Target, a bacterial ribosomal-protein-serine N-acetyltransferase: MNTDFRNYKIIEFDTKQCGPLYDLIDSNRERLETYFAGTVKNTKTLEDTISYCKQIDMRVKNKSYYIYTITNKENNSLIGLIDVKNIDWNVPKAEIGYFIDFNHQGKGIITNAVAILIEYLLKEYNFKKLLCRINSENIGSIKVALNNGFKLEGTIRNDYRTTSNEIVDLNYYGRIF

Starting minibinder, 63 residues: NLEQKEERLVELREEAAEAQAELMRDPTEETEKRFTDLLMMIVVLKEEIAGGENYPGRQPNAL

Predicted structure:
């Protein structure tokens, strides 16, 4: 995948992006701590991130996880990512997650990127359902899901423990195709 | 899909055994890379099956 929109492009993650991935995470570490426990734990240093990128490459080869990056075309900086996880190929269905750099929030960038990626995922993998798990306080993520036609399907109580040791409920937003 | 992952794991183990035999017969950068890639694929798939902390699928959405 390699698709342009505005000043950005969405591409499939490549291990050459390990350095830029570390920079994105490290610049946003405080925001990631609450919900991206595994990512934060595995990317404390550039060396850790290189190992993490190798794991991503192996998961893609296993068809169990995909990741796409949002890149500024002018300077090739990584400003966000969208991942595809918890895949059930029998349906088929998957969960998506998304993250955008603090300085790029509130501009419709991630909403547009998610819409474009969904079209690609339908063509490439024929998914019949996509899902997002979102804490009710994460208004930005909820708006992205709603603007992409996802609907609230339910709330699972005590569904996730954050890195700060809080236990939170998760809202499940789904879209059927 | 747990079932799918377990089936894939069986396939990967068989492929790894074949790759190991090939590496023993003809040690090259290519045969070594094939074997080590398959071993790494097995490791990450076992973590996913176990629901390990390193699997990104445990993480909900963050923005």
């Amino acid at each position: 995948m390699n698709t342009d929109f505005r000043n950005y492009k969405i591409i499939e993650f490549d291990t050459k992006q390990c350095g830029p991935l570390y920079d994105l995470i490290d610049s946003n570490r405080e925001r990631l701590e609450t919900y991206f426990a595994g990512t934060v734990k595995n990317t404390k240093t550039l060396e850790d991130t290189i190992s993490y990128c190798k794991q991503i490459d192996m998961r893609v080869k296993n068809k169990s996880y995909y990741i796409y990056t949002i890149t500024n075309k002018e300077n090739n900086s990584l400003i966000g990512l969208i991942d595809v996880k918890n895949i059930d190929w029998n349906v088929p269905k998957a969960e998506i997650g998304y993250f955008i750099d603090f300085n790029h929030q509130g501009k419709g960038i991630i909403t547009n990127a998610v819409a474009i990626l969904i079209e690609y995922l339908l063509k490439e993998y024929n998914f019949k359902k996509l899902l997002c798990r979102i804490n009710s306080e994460n208004i930005g993520s909820i708006k992205v899901a709603l603007n992409n036609g996802f609907k609230l399907e339910g709330t699972i109580r005590n569904d996730y423990r954050t890195t700060s040791n809080e236990i939170v409920d998760l809202n499940y937003y789904g879209r059927i195709f | 899909n747990l079932e799918q992952k377990e089936e894939r794991l069986v396939e990967l183990r068989e492929e790894a055994a074949e790759a190991q035999a090939e590496l023993m017969r003809d040690p090259t950068e290519e045969t070594e890379k094939r074997f080590t890639d398959l071993l790494m694929m097995i490791v990450v798939l076992k973590e996913e099956i176990a629901g390990g902390e390193n699997y990104p699928g445990r993480q909900p959405n963050a923005l």

The binder's second helix lay against target Met58, Arg59 and Asn62, while its N-terminus met target Asp88 and Trp89. Its C-terminal tail extended among target Tyr35, Phe36, Tyr98 and Arg133. All structures and outcomes here were computed, with no affinity measurements behind them.

Each variant was compared with the parent sequence, the best design up to that point. Residues belong to the binder unless marked as the target's.

## Variant 1: E53D, L63Q

In the tail, Glu53 formed a salt bridge with target Lys41, and Leu63 rested against target Phe99 and Ile100. The variant was predicted to bind far worse, with no reliable placement. A shorter acid may have reached the lysine poorly, and polar glutamine may have suited the hydrophobic patch less.

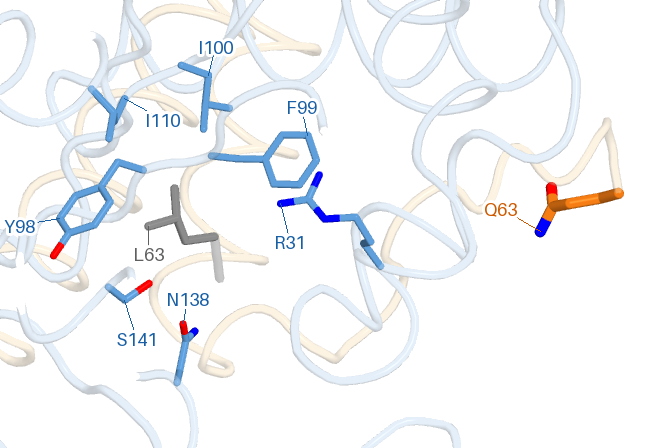
L63Q overlaid on the parent's pose near target Phe99 and Ile100, with the old side chain gray, the new one orange and target residues blue. Dashes in these pictures mark polar contacts in a single prediction; some don't hold up in repeat predictions, and the text doesn't count them.

## Variant 2: M41P, E53Q, P56V, N61Q

Helical Met41 touched target Met58, Lys61 and Asn62. Glu53 paired with target Lys41, Pro56 met target Arg59 and Tyr65, and Asn61 hydrogen-bonded to target Tyr98. Together the substitutions were predicted to be severely damaging, leaving the binding mode uncertain. Proline could have disrupted the helix, but any of the four might have contributed.

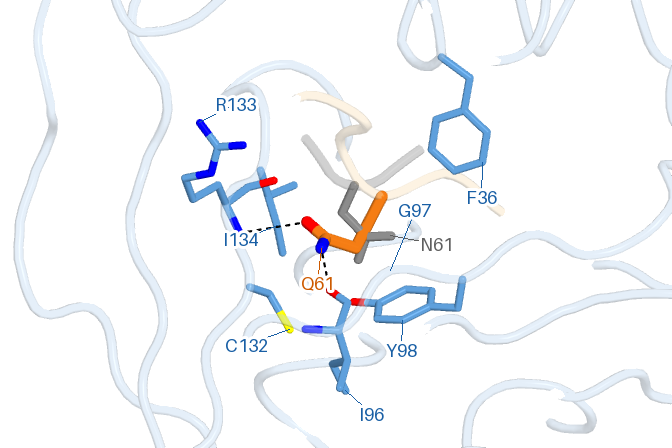
N61Q beside target Gly97, Tyr98 and Arg133.

## Variant 3: L12A, G57E

Leu12, in the first helix, grazed target Asn62, and the Gly57 backbone hydrogen-bonded to target Asn86 and Arg133. Predicted binding was worse, and no dependable complex emerged. The tail may need glycine's small size or backbone freedom here.

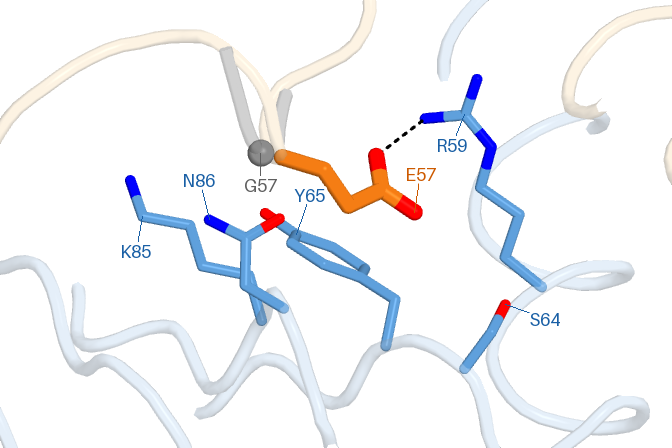
G57E near target Tyr65, Lys85 and Asn86.

## Variant 4: R8N, R58G

Arg8 brushed target Lys61 and Asn62, while Arg58 lightly touched target Arg133 and Tyr160. This variant was predicted to bind far worse and could not be placed confidently. Such marginal contacts do not explain the loss.

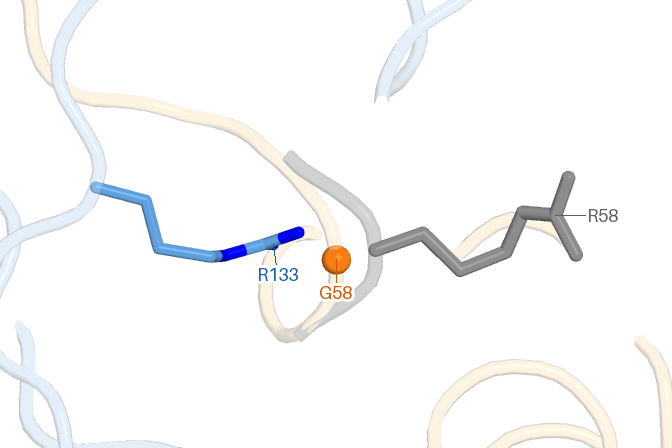
R58G beside target Arg133.

## Variant 5: V43K, Q59E

Helical Val43 had no lasting target contact, whereas Gln59 lay against target Phe36 and hydrogen-bonded to target Gly38 and Thr39. The pair was predicted to be advantageous and entered the parent sequence. Glu59 kept those contacts, though a backbone bond to target Arg133 disappeared. A carboxylate may accept the hydrogen bonds more strongly, but its effect was not separated from that of Lys43.

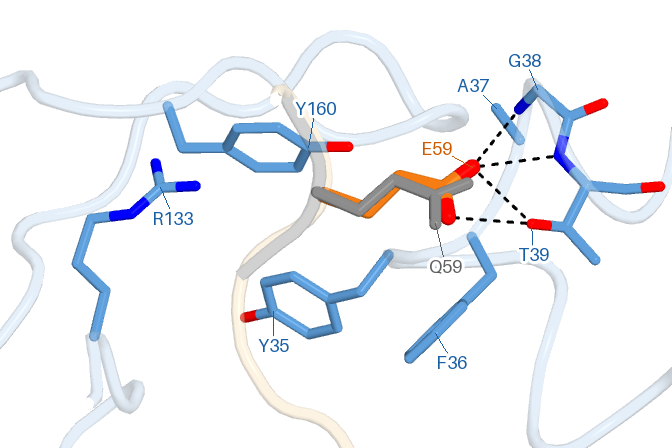
Q59E among target Phe36, Gly38 and Thr39.

## Variant 6: N1M, R13Q

Asn1 hydrogen-bonded to target Ile87 and Asp88, and Arg13 had no steady partner on the target. The substitutions were predicted to be tolerated, with little change, so the parent sequence stayed. Met1 lay along target Asn86, Ile87 and Asp88, perhaps trading hydrogen bonds for comparable packing.

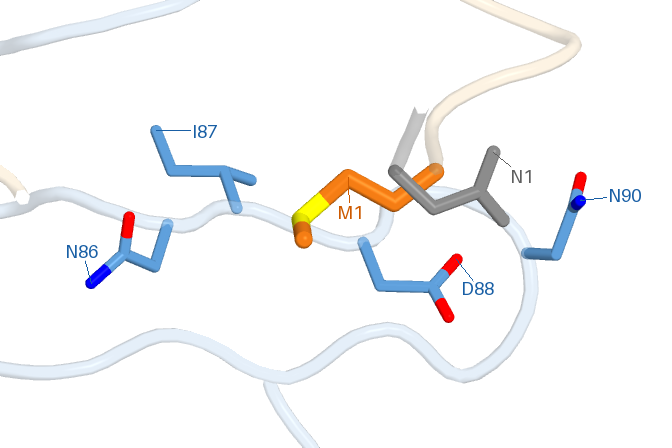
N1M beside target Asn86, Ile87 and Asp88.

## Variant 7: M41H, A62W

Met41 leaned on target Met58, Lys61 and Asn62, and Ala62 sat against target Tyr35 and Phe36. Much worse binding was predicted, without a trustworthy pose. Tryptophan may have crowded the aromatic rings, or histidine may have packed less well than flexible methionine.

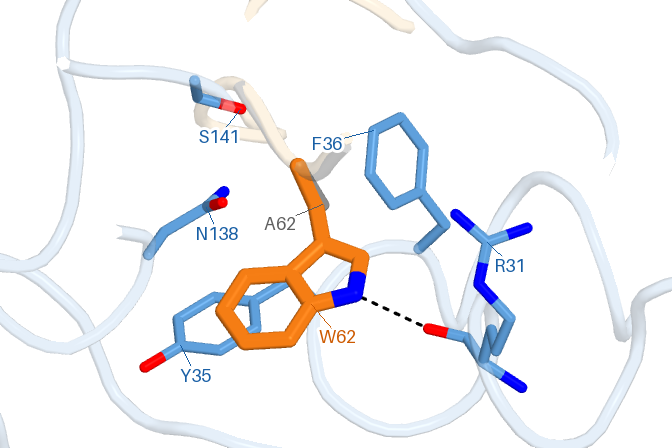
A62W near target Tyr35 and Phe36.

## Variant 8: V44E, E48Y

On the second helix, Val44 contacted target Gln55, Met58 and Arg59, while Glu48 bonded to target Arg59 and Ser64. Replacing both was predicted to be highly damaging, and the binder's position became uncertain. Plausible causes were a charge in a packed position and the removal of a salt bridge.

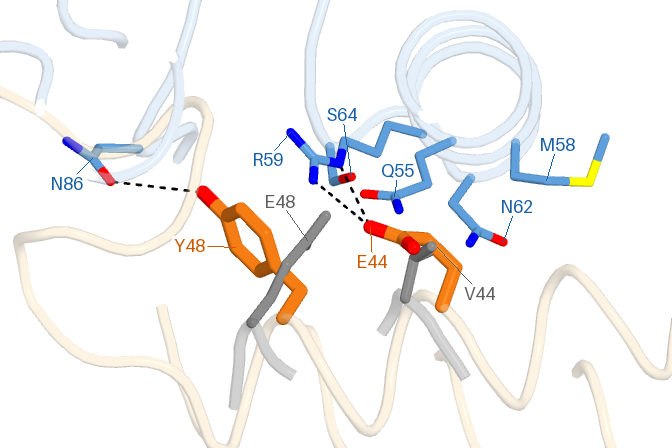
V44E and E48Y around target Met58, Arg59 and Ser64.

## Variant 9: N1M, E14R, Q20A, E29P

Asn1 bonded to target Ile87 and Asp88; the three helical residues made no persistent target contact. Predicted to bind better, this variant became the parent sequence. Met1 packed as in variant 6, which had shown no gain, and the others stayed off the interface. The contacts therefore leave the improvement unexplained.

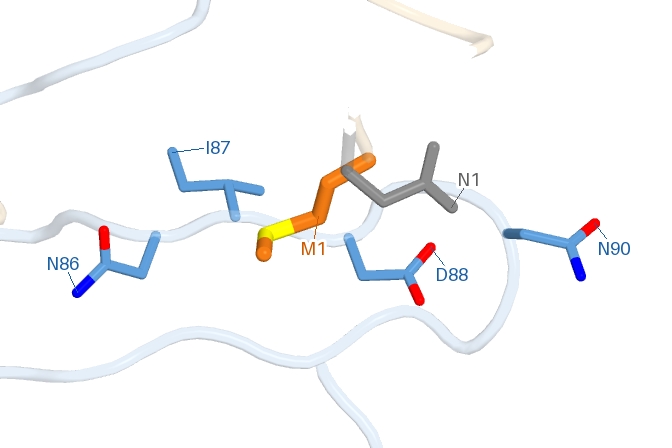
N1M against target Asn86, Ile87 and Asp88.

## Variant 10: M40W, N61M

Met40 touched target Lys54 and Met58, and Asn61 hydrogen-bonded to target Tyr98. The combination was predicted to be damaging. Trp40 kept the same neighbours, but Met61, although reaching target Ile134, lost the bonds to target Tyr98. Arg58 also lost a backbone bond to target Arg133. Added packing apparently could not replace these polar links.

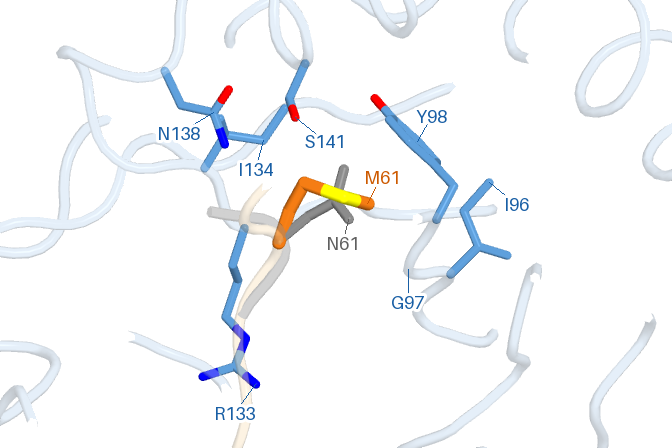
N61M beside target Gly97, Tyr98 and Ile134.

## Variant 11: M1N, E6M, A20Q, P60V

Met1 lay along target Asn86 to Asp88, Glu6 and Ala20 were off the interface, and Pro60 nestled among target Tyr35, Arg133, Tyr160 and Leu170. The variant was predicted to bind worse. Asn1 recovered its earlier bonds, while Val60 gained a backbone bond to target Tyr35 but lost target Leu170. Neighbouring bonds to target Tyr98 and Arg133 vanished, and Glu59 approached the like-charged target Asp83, suggesting that proline had held the tail in shape.

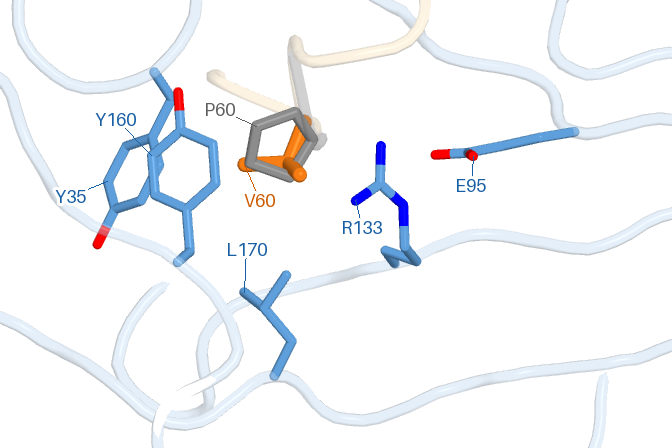
P60V among target Tyr35, Tyr160 and Leu170.

## Variant 12: M41E, N54L

Met41 rested on target Met58, Lys61 and Asn62, and Asn54 hydrogen-bonded to target Asn42. The prediction was for far worse binding, with no convincing arrangement. Both substitutions may have mismatched their surroundings, one adding charge to a packing site and the other removing a polar group.

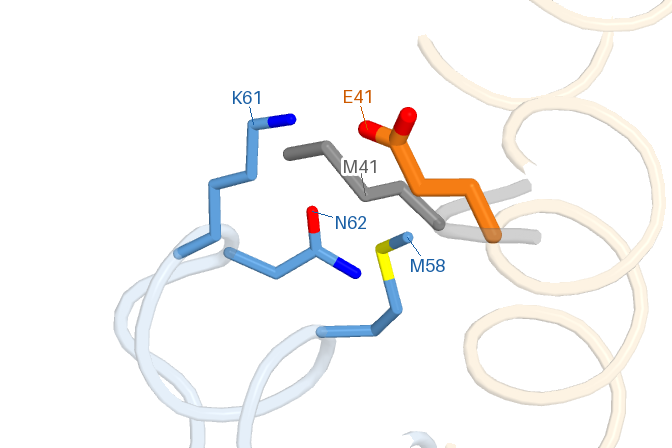
M41E near target Met58, Lys61 and Asn62.

## Variant 13: R13Q, Y55D

Arg13 lay outside the interface, while Tyr55 in the tail hydrogen-bonded to target Asn86. These substitutions were predicted to be strongly advantageous, and both were carried forward. Neither new residue touched the target consistently, although Asn61 now reached target Ile134. R13Q had appeared in a neutral variant, which hints at Y55D without isolating it. Aspartate might complement nearby target Arg59 and Lys85, but direct contacts do not explain so large a gain.

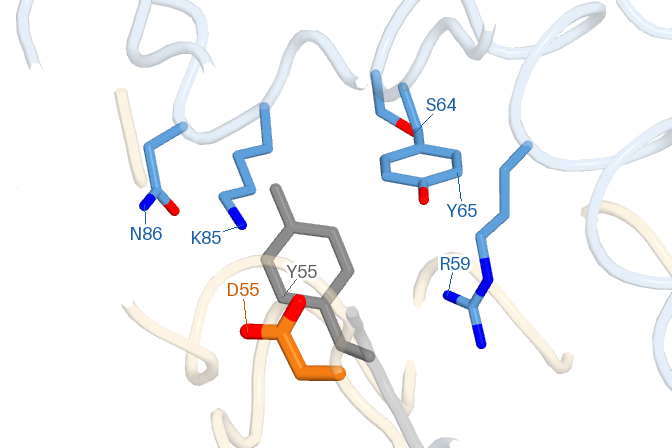
Y55D near target Arg59, Lys85 and Asn86.

## Variant 14: Q4R, P60W

Gln4 hydrogen-bonded to target Asp88 and Trp89, and Pro60 occupied the pocket by target Tyr35 and Tyr160. Worse binding was predicted. Arg4 made no steady contact, and although Trp60 added target Ile134 and Asn135 as neighbours, Asn61 lost a bond to target Tyr98. The lost hydrogen bonds may have outweighed the extra packing.

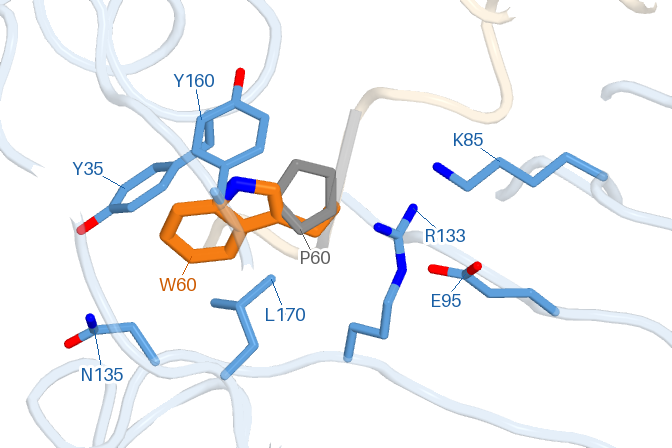
P60W among target Tyr35, Asn135 and Tyr160.

## Variant 15: E48R, G57D

Glu48 formed a salt bridge with target Arg59, and the Gly57 backbone bonded to target Asn86 and Arg133. The change was predicted to be severely damaging, giving no reliable complex. Arg48 may have repelled target Arg59, and an acid at position 57 may again have strained the tail.

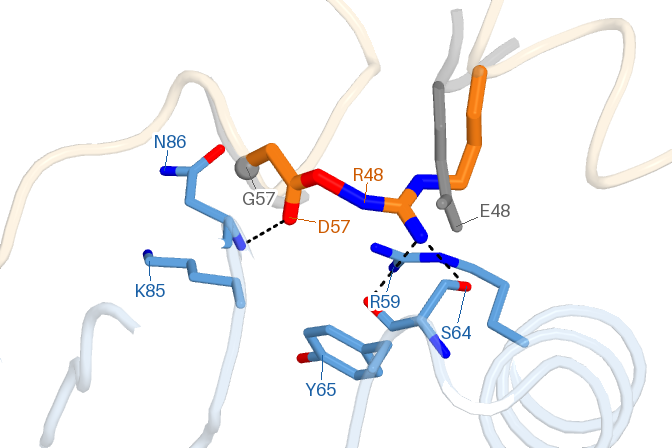
G57D and E48R near target Arg59, Ser64 and Asn86.

## Variant 16: E48N, N61W

Glu48 engaged target Arg59 and Ser64, while Asn61 bonded to target Tyr98 and Arg133. This variant was predicted to bind worse. Asn48 only grazed target Ser64, and Trp61 shifted toward target Phe36, Ile67 and Leu81, making a backbone bond to target Tyr98. Asp55 picked up a salt bridge to target Arg59, but this apparently did not offset the losses, which included Gln4's hydrogen bonds.

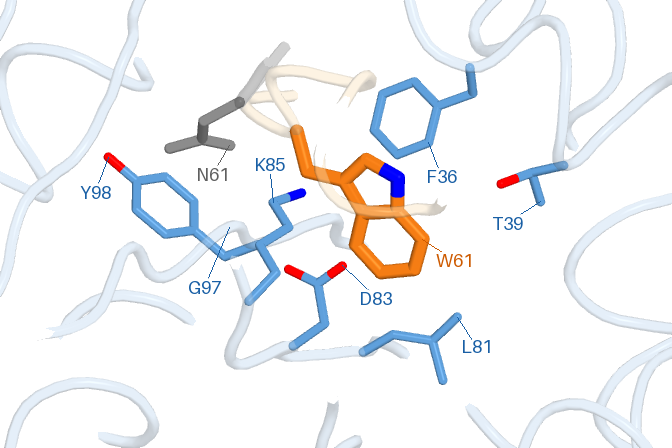
N61W among target Phe36, Leu81 and Tyr98.

## The resulting design

Variant 13 was the best overall, predicted to bind far better than the start: MLEQKEERLVELQREAAEAAAELMRDPTPETEKRFTDLLMMIKVLKEEIAGGENDPGREPNAL

It carried N1M, R13Q, E14R, Q20A, E29P, V43K, Y55D and Q59E.

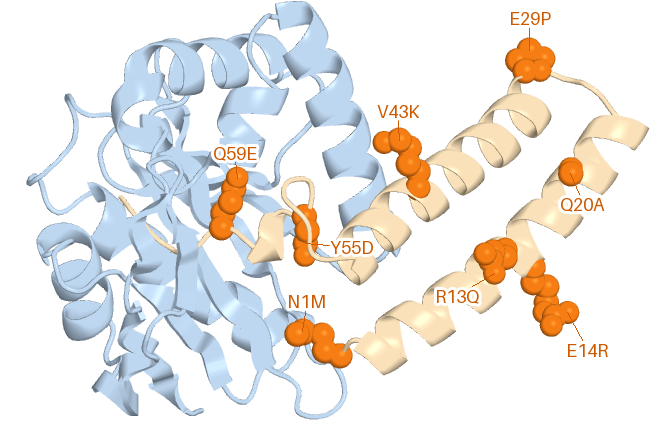
The final complex, with the target pale blue, the binder pale orange and side chains differing from the start as orange spheres.

On the second helix, the predictions favor hydrophobic Met41 and Val44 against target Met58, with acidic Glu47 and Glu48 beside target Arg59. Near the N-terminus, they favor polar Gln4 at target Asp88 and Trp89.

In the tail, they favor Asp55, flexible Gly57, a hydrogen-bond acceptor at position 59 for target Gly38 and Thr39, and Pro60 in its pocket. These are followed by the Asn61 amide for target Tyr98, small Ala62, and hydrophobic Leu63 against target Phe99 and Ile100.

Because substitutions always came in groups, each preference is an inference. The predictions argue against charge at positions 41, 44 and 57, removing the acid at 48, and bulky replacements at 60 to 62, even where these add contacts.